Design review of a minibinder against a probable zinc-binding domain

The target was a probable zinc-binding domain-containing protein, possibly just one domain of it. Its site combined an aromatic patch with a stretch rich in arginine and lysine.

Target sequence: MSTGGHSVSYQDKTIKCRDCGQDFVFSASEQQFFAEKGFTNEPKRCPTCRRAKRDSTSSAQGNQRTW

Starting binder, 81 residues: SSSSSSSAVIEAILIRRLNELQGMVEELQKTKDPKLLAATLDRWRRLHAYFQANRAKLSIKVLEVLRDQIDDAKDEIKAAS

Modelled complex:
């Protein structure tokens, strides 16, 4: 096995979701965006769980909060 | 003045502070030091308040990533407390 590979290239990678445990893809395009903006850490939750969490928090989304 | 790229400046500040917080969280998980816990929580609260105050100035993609990673950091701090 070669010992090279010091540099990071943007390739799709699989990350395990912390909420559901399923693998999701962190695309090369998103990795490039993260690097461009300076984010050093990858997402830890899949898009499905992120959407589900947002939905459960906003279940009464038809109305503006009064407080 | 010319922070005409004020949204870009705000994004850069938020992202830098998030990266620093994430390092503090990692150290907290290793050491469980109560002083570090208090400092990390204070830094999280300040970051979260600054993020919420400036949500309207962020691009949607940056906003979503910041929201998600700030929330992840909160969960990690709670797990280490």
């Amino acid at each position: 096995m070669s010992t090279g590979g010091h540099s990071v290239s943007y390739q799709d990678k699989t990350i395990k979701c912390r909420d559901c445990g399923q693998d999701f893809v962190f695309s090369a395009s998103e990795q490039q965006f993260f690097a461009e903006k300076g984010f050093t850490n990858e997402p830890k939750r899949c898009p499905t769980c992120r959407r589900a969490k947002r939905d459960s928090t906003s279940s009464a989304q038809g109305n503006q909060r009064t407080w | 003045s010319s922070s005409s790229s004020s949204s870009a400046v705000i994004e850069a500040i938020l992202i830098r502070r998030l990266n620093e917080l994430q390092g503090m969280v990692e150290e907290l998980q290793k050491t469980k030091d109560p002083k570090l816990l208090a400092a990390t929580l204070d830094r999280w609260r300040r970051l979260h308040a600054y993020f919420q105050a400036n949500r309207a100035k962020l691009s949607i993609k940056v906003l979503e990533v910041l929201r998600d990673q700030i929330d992840d950091a909160k969960d990690e701090i709670k797990a280490a407390s």

Initially, binder helices 1 and 3 flanked target F39, and acidic residues on helix 3 faced the basic stretch. Every structure and outcome here came from prediction, not from laboratory measurement. Each step made replacements in the best binder so far, called the parent.

Step 1 made Q22N, K61R and V65A. Q22 had hydrogen-bonded to target N41, K61 had touched F33, and V65 had rested against F34 and F39. No real change in binding was expected, and the parent stayed. R61 added a salt bridge to target E30, N22 lost the hydrogen bond, and A65 still reached both rings. Gain and loss may have cancelled.

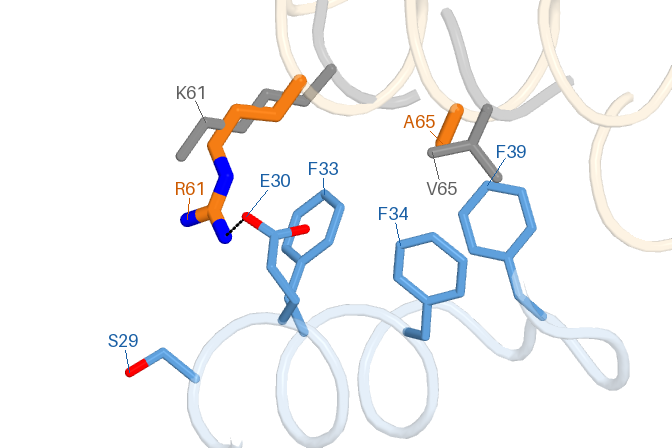
V65A and K61R near target E30, F33, F34 and F39, with old side chains gray, new ones orange and target residues blue. Each close-up shows one of several predicted models, with close polar atoms joined by dashes; a bond that most other predictions lack is treated as absent in the text.

Step 2 tried L18Y, K61Y and Q69R, where the old residues met target F39, F33 and the N41 backbone, respectively. This variant was expected to be a weaker binder. Y18 reached target N41 and Y61 added F34, but R69 traded its backbone hydrogen bond for contact with P43, and binder Q22 lost N41. The larger side chains may have disrupted the polar contacts there.

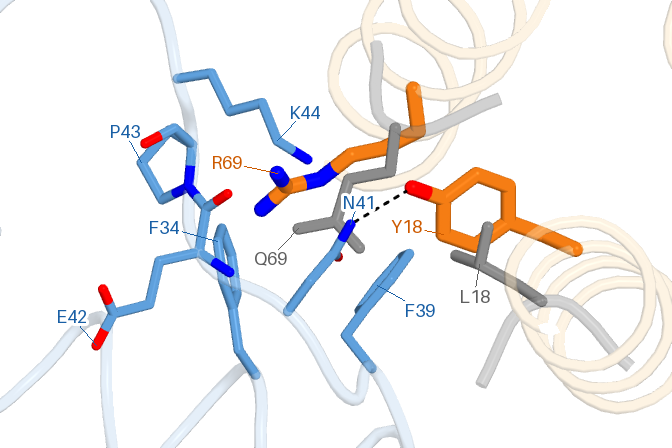
Q69R and L18Y near target F39, N41 and P43.

Step 3 combined Q22V, V62T and D75E. Q22 had bonded to target N41, V62 had leaned on K37, and D75 had paired with R45. Binding was expected to stay about level, so the parent remained. V22 kept only packing, T62 grazed target F33 and K37, and E75 moved its salt bridge to K53, suggesting that either acid suited this basic area.

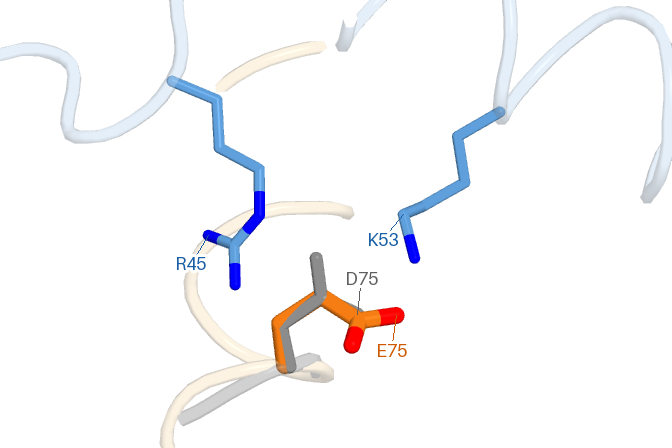
D75E near target R45 and K53, with the old binder laid onto the new pose.

In step 4, E11N and D71N replaced acids that had paired with target K37 and with R45 and K53, respectively. The pair was expected neither to help nor to hurt, and was not kept. N11 made no lasting contact and N71 only brushed target K53, so those salt bridges appeared dispensable.

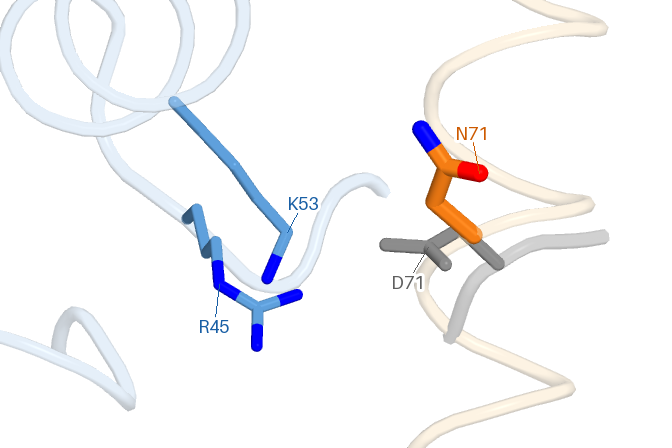
D71N near target R45 and K53.

Step 5 tried D71N again, now with D72Y. Like D71, D72 had paired with target R45, and it also touched K44. The result was expected to be a stronger binder and became the parent. N71 just grazed target R45, while Y72 lay against R18, K44 and R45. Since D71N had appeared in a neutral step, tyrosine was the likelier contributor, perhaps because its ring covered the long stems of these basic side chains.

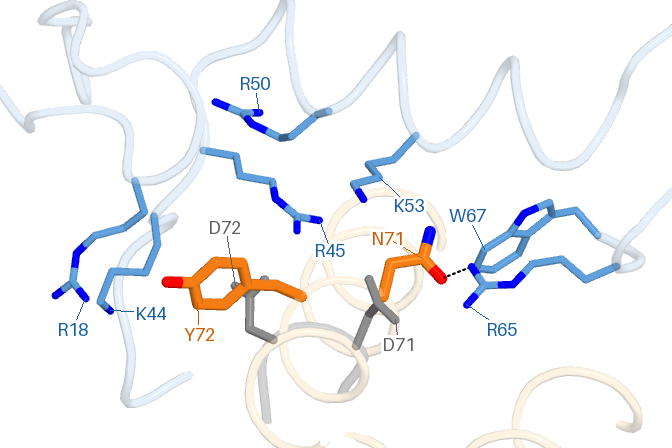
D72Y and D71N near target R18, K44, R45 and K53.

Step 6 made I15M and R55H. I15 had nestled against target K37, G38 and F39, while R55 had no stable contact. Together they were expected to hurt. M15 lost target K37, H55 stayed off the interface, and binder N19 lost part of its hold on T40. Branched isoleucine may have seated helix 1 better than flexible methionine.

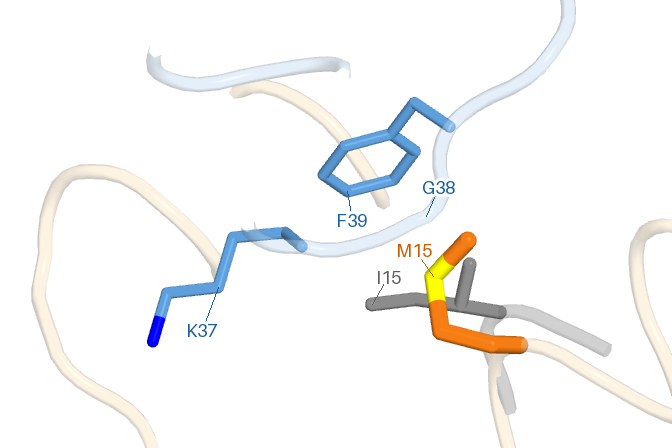
I15M near target K37, G38 and F39.

Step 7 introduced L18M, L66P and D68Y. Both leucines had touched target F39, and D68 had met R50 and paired with R54. A far weaker binder was expected. The complex could not be modelled with confidence, so no new contacts could be read. Proline probably disrupted helix 3, though the other replacements could have contributed.

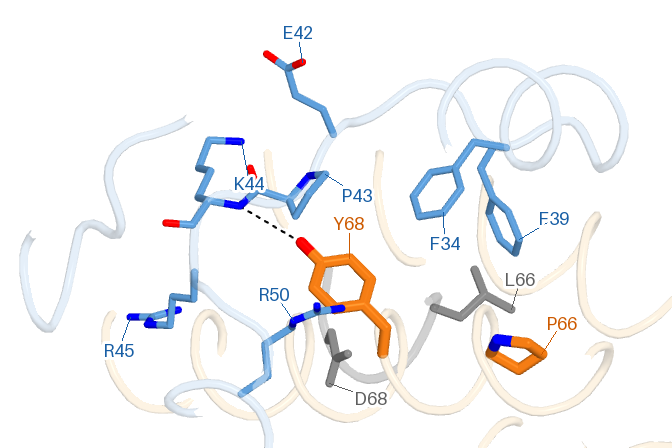
D68Y and L66P near target F39, R45 and R50.

Step 8 paired R55Q, away from the interface, with V65A, where valine touched target F34 and F39. Expected binding was about the same, leaving the parent in place. Q55 found no partner and A65 again reached both rings, so a small nonpolar side chain seemed sufficient.

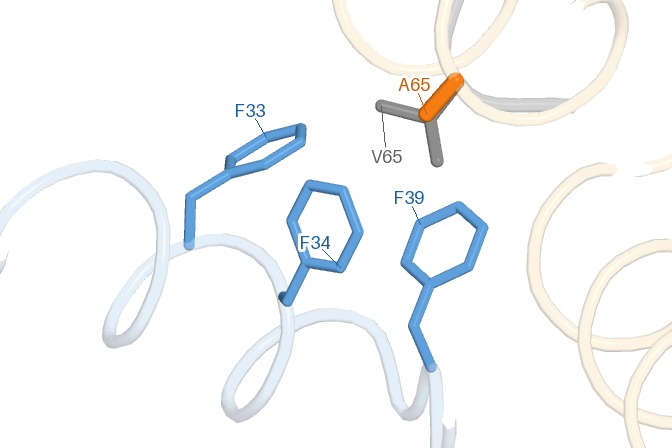
V65A near target F33, F34 and F39.

Step 9 made Q52L, N71V and D75W. Q52 had no regular partner, N71 grazed target R45, and D75 paired with R45 and K53. The set was expected to hurt. L52 and V71 made no lasting contacts, and W75 merely rested on target K53. Losing the acid between these positive charges was a plausible cause.

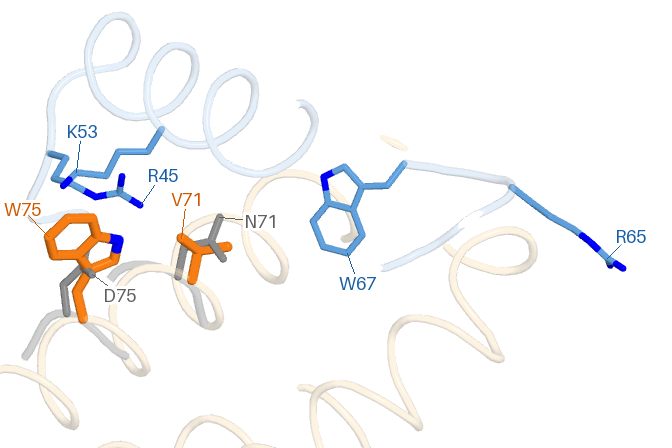
D75W and N71V near target R45 and K53.

Step 10 tried E26D, V65M and Y72T. E26 had brushed target N41, V65 had met F34 and F39, and Y72 had covered R18, K44 and R45. The expectation was a weaker binder. D26 lost contact, M65 additionally reached target R50, and T72 offered only a hydrogen bond to R45. Losing the broad ring may have outweighed the gains.

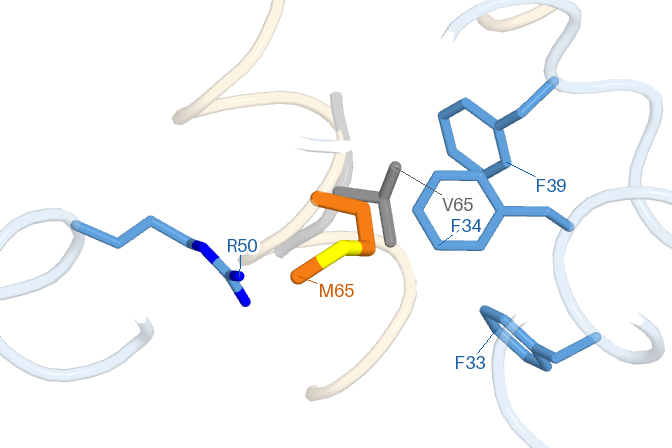
V65M near target F34, F39 and R50.

Step 11 brought L41K, K61R and S81Q. Of the old residues, only K61 had steadily touched the target, at F33. These replacements were expected to help and formed the new parent. R61 again bridged to target E30 and Q81 had no firm contact, while binder K41, I77 and K78 now met target W67. As K61R had also appeared in a neutral step, enclosing this tryptophan may have mattered, but no replacement was isolated.

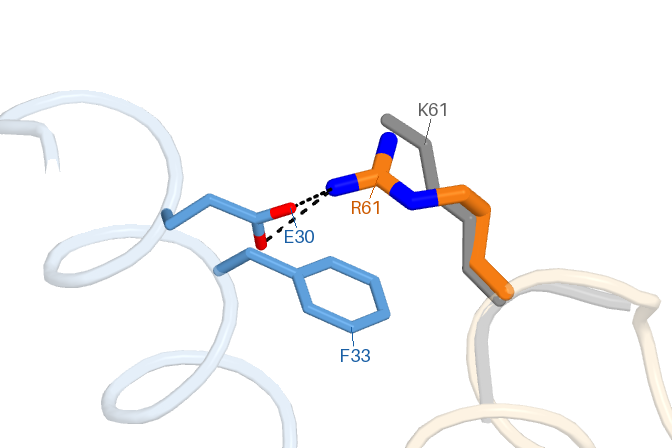
K61R near target E30 and F33.

Step 12 combined D75W and I77L. D75 had paired with target R45 and K53, and I77 had touched W67. This design was expected to bind more weakly. L77 kept its contact, but W75 only skimmed target R18, and binder D68 lost its bridge to R54. Lost charge pairing again seemed the likely cost.

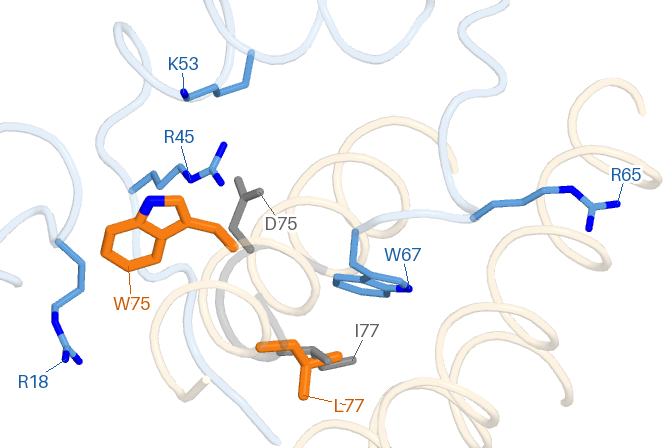
D75W and I77L near target R18, R45, K53 and W67.

Step 13 made N71W and Y72E. N71 had lightly touched target R45 and T57, beside Y72 on R18, K44 and R45. The change was expected to hurt. W71 met target T57, E72 bonded to the K44 backbone, and salt bridges formed elsewhere. Added charge apparently did not make up for the tyrosine's packing, although W71 may also have fitted poorly.

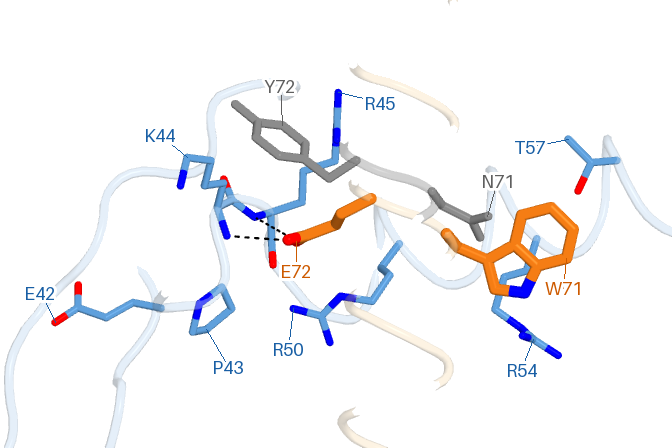
Y72E and N71W near target K44, R45 and T57.

Step 14 tried E26I, R61M and Y72I. E26 had grazed target N41, R61 had engaged E30 and F33, and Y72 had spanned R18, K44 and R45. Weaker binding was expected. I26 lost contact, M61 kept only target F33, and I72 only K44. Nonpolar bulk probably could not substitute for the salt bridge or the ring.

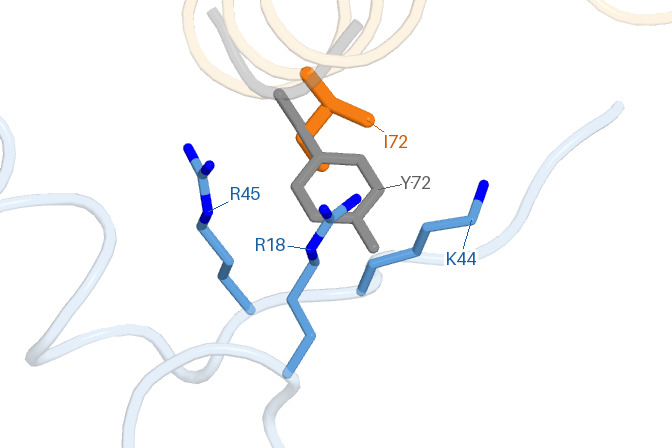
Y72I near target R18, K44 and R45.

Step 15 made K41A, V65A and Q69N, whose predecessors touched target W67, F34 and F39, and the N41 backbone, respectively. The combination was expected to hurt. A41 lost target W67, A65 kept only F39, and N69 bonded to N41 but no longer to its backbone. With V65A tolerated earlier, shortening the other side chains was the likelier cause.

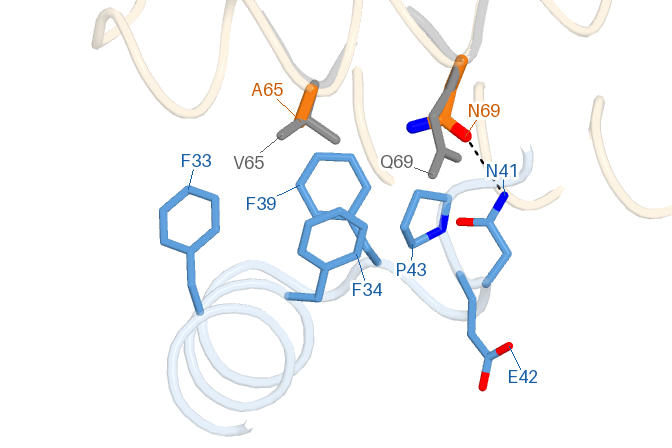
V65A and Q69N near target F34, F39 and N41.

Step 16 introduced N19S, N71Q and Y72W. N19 had hydrogen-bonded to target G38 and T40, N71 had brushed R45 and T57, and Y72 had covered R18, K44 and R45. This too was expected to be a weaker binder. W72 preserved the tyrosine's partners and Q71 met target K53, but S19 scarcely reached T40. Serine was probably too short to anchor that loop.

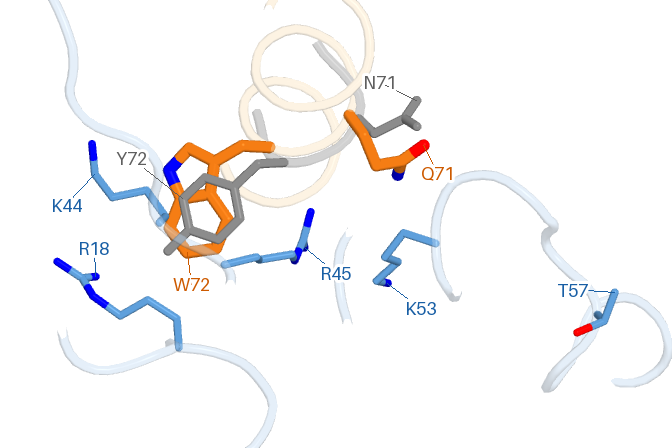
Y72W and N71Q near target R18, K44, R45 and K53.

Step 17 made V62T, R67H and E76D. V62 had touched target K37, R67 had lain against the like-charged R54, and E76 had no stable partner. The outcome was expected to be a stronger binder, and all three were kept. H67 stayed against target R54 and hydrogen-bonded to T57, D76 paired with R18, and T62 made only glancing contacts. Reduced repulsion and new polar contacts probably outweighed some loosening around binder N19.

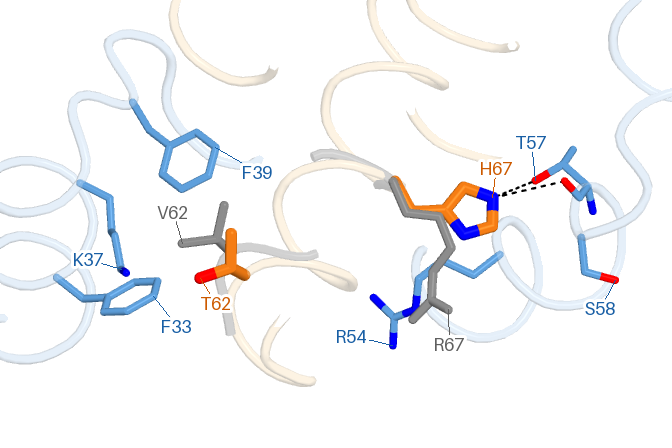
R67H and V62T near target K37, F39, R54 and T57.

That design was the best overall, carrying L41K, R61 from K61R, V62T, R67H, D71N, D72Y, E76D and S81Q. It was expected to be a far stronger binder than the start, with a confidently modelled interface.

Final binder: SSSSSSSAVIEAILIRRLNELQGMVEELQKTKDPKLLAATKDRWRRLHAYFQANRAKLSIRTLEVLHDQINYAKDDIKAAQ

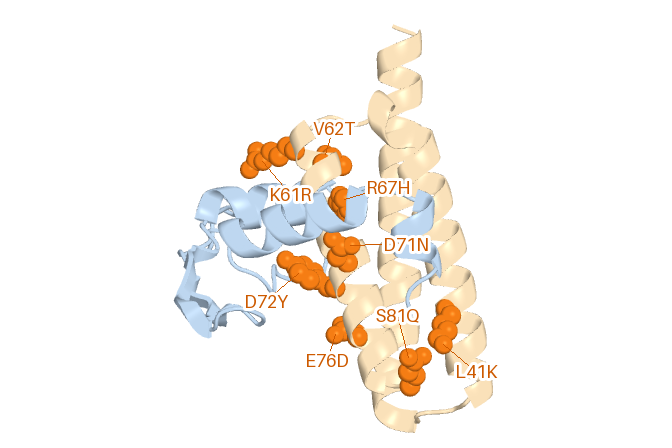
The whole final complex, with the target pale blue, the binder pale orange and side chains that differ from the start as orange spheres.

Although replacements were never tested singly, the predictions favored nonpolar binder residues I15, L18, V65 and L66 around target F39, with alanine tolerated at 65. Beside them, they favored the amides N19 and Q69 bonding to the target's G38 to N41 loop, and R61 reaching E30 and F33. The target's basic stretch was best met by a mixture: tyrosine at binder position 72 along K44 and R45, acids at 68, 75 and 76, and histidine at 67 near R54 and T57. Binder K41, W44, K74, I77 and K78 supplied long or bulky side chains around target W67.

The predictions argued against proline within helix 3, tryptophan at binder position 75, losing the ring at 72, shortening 19, 41 or 69, and probably positive charge facing target R54.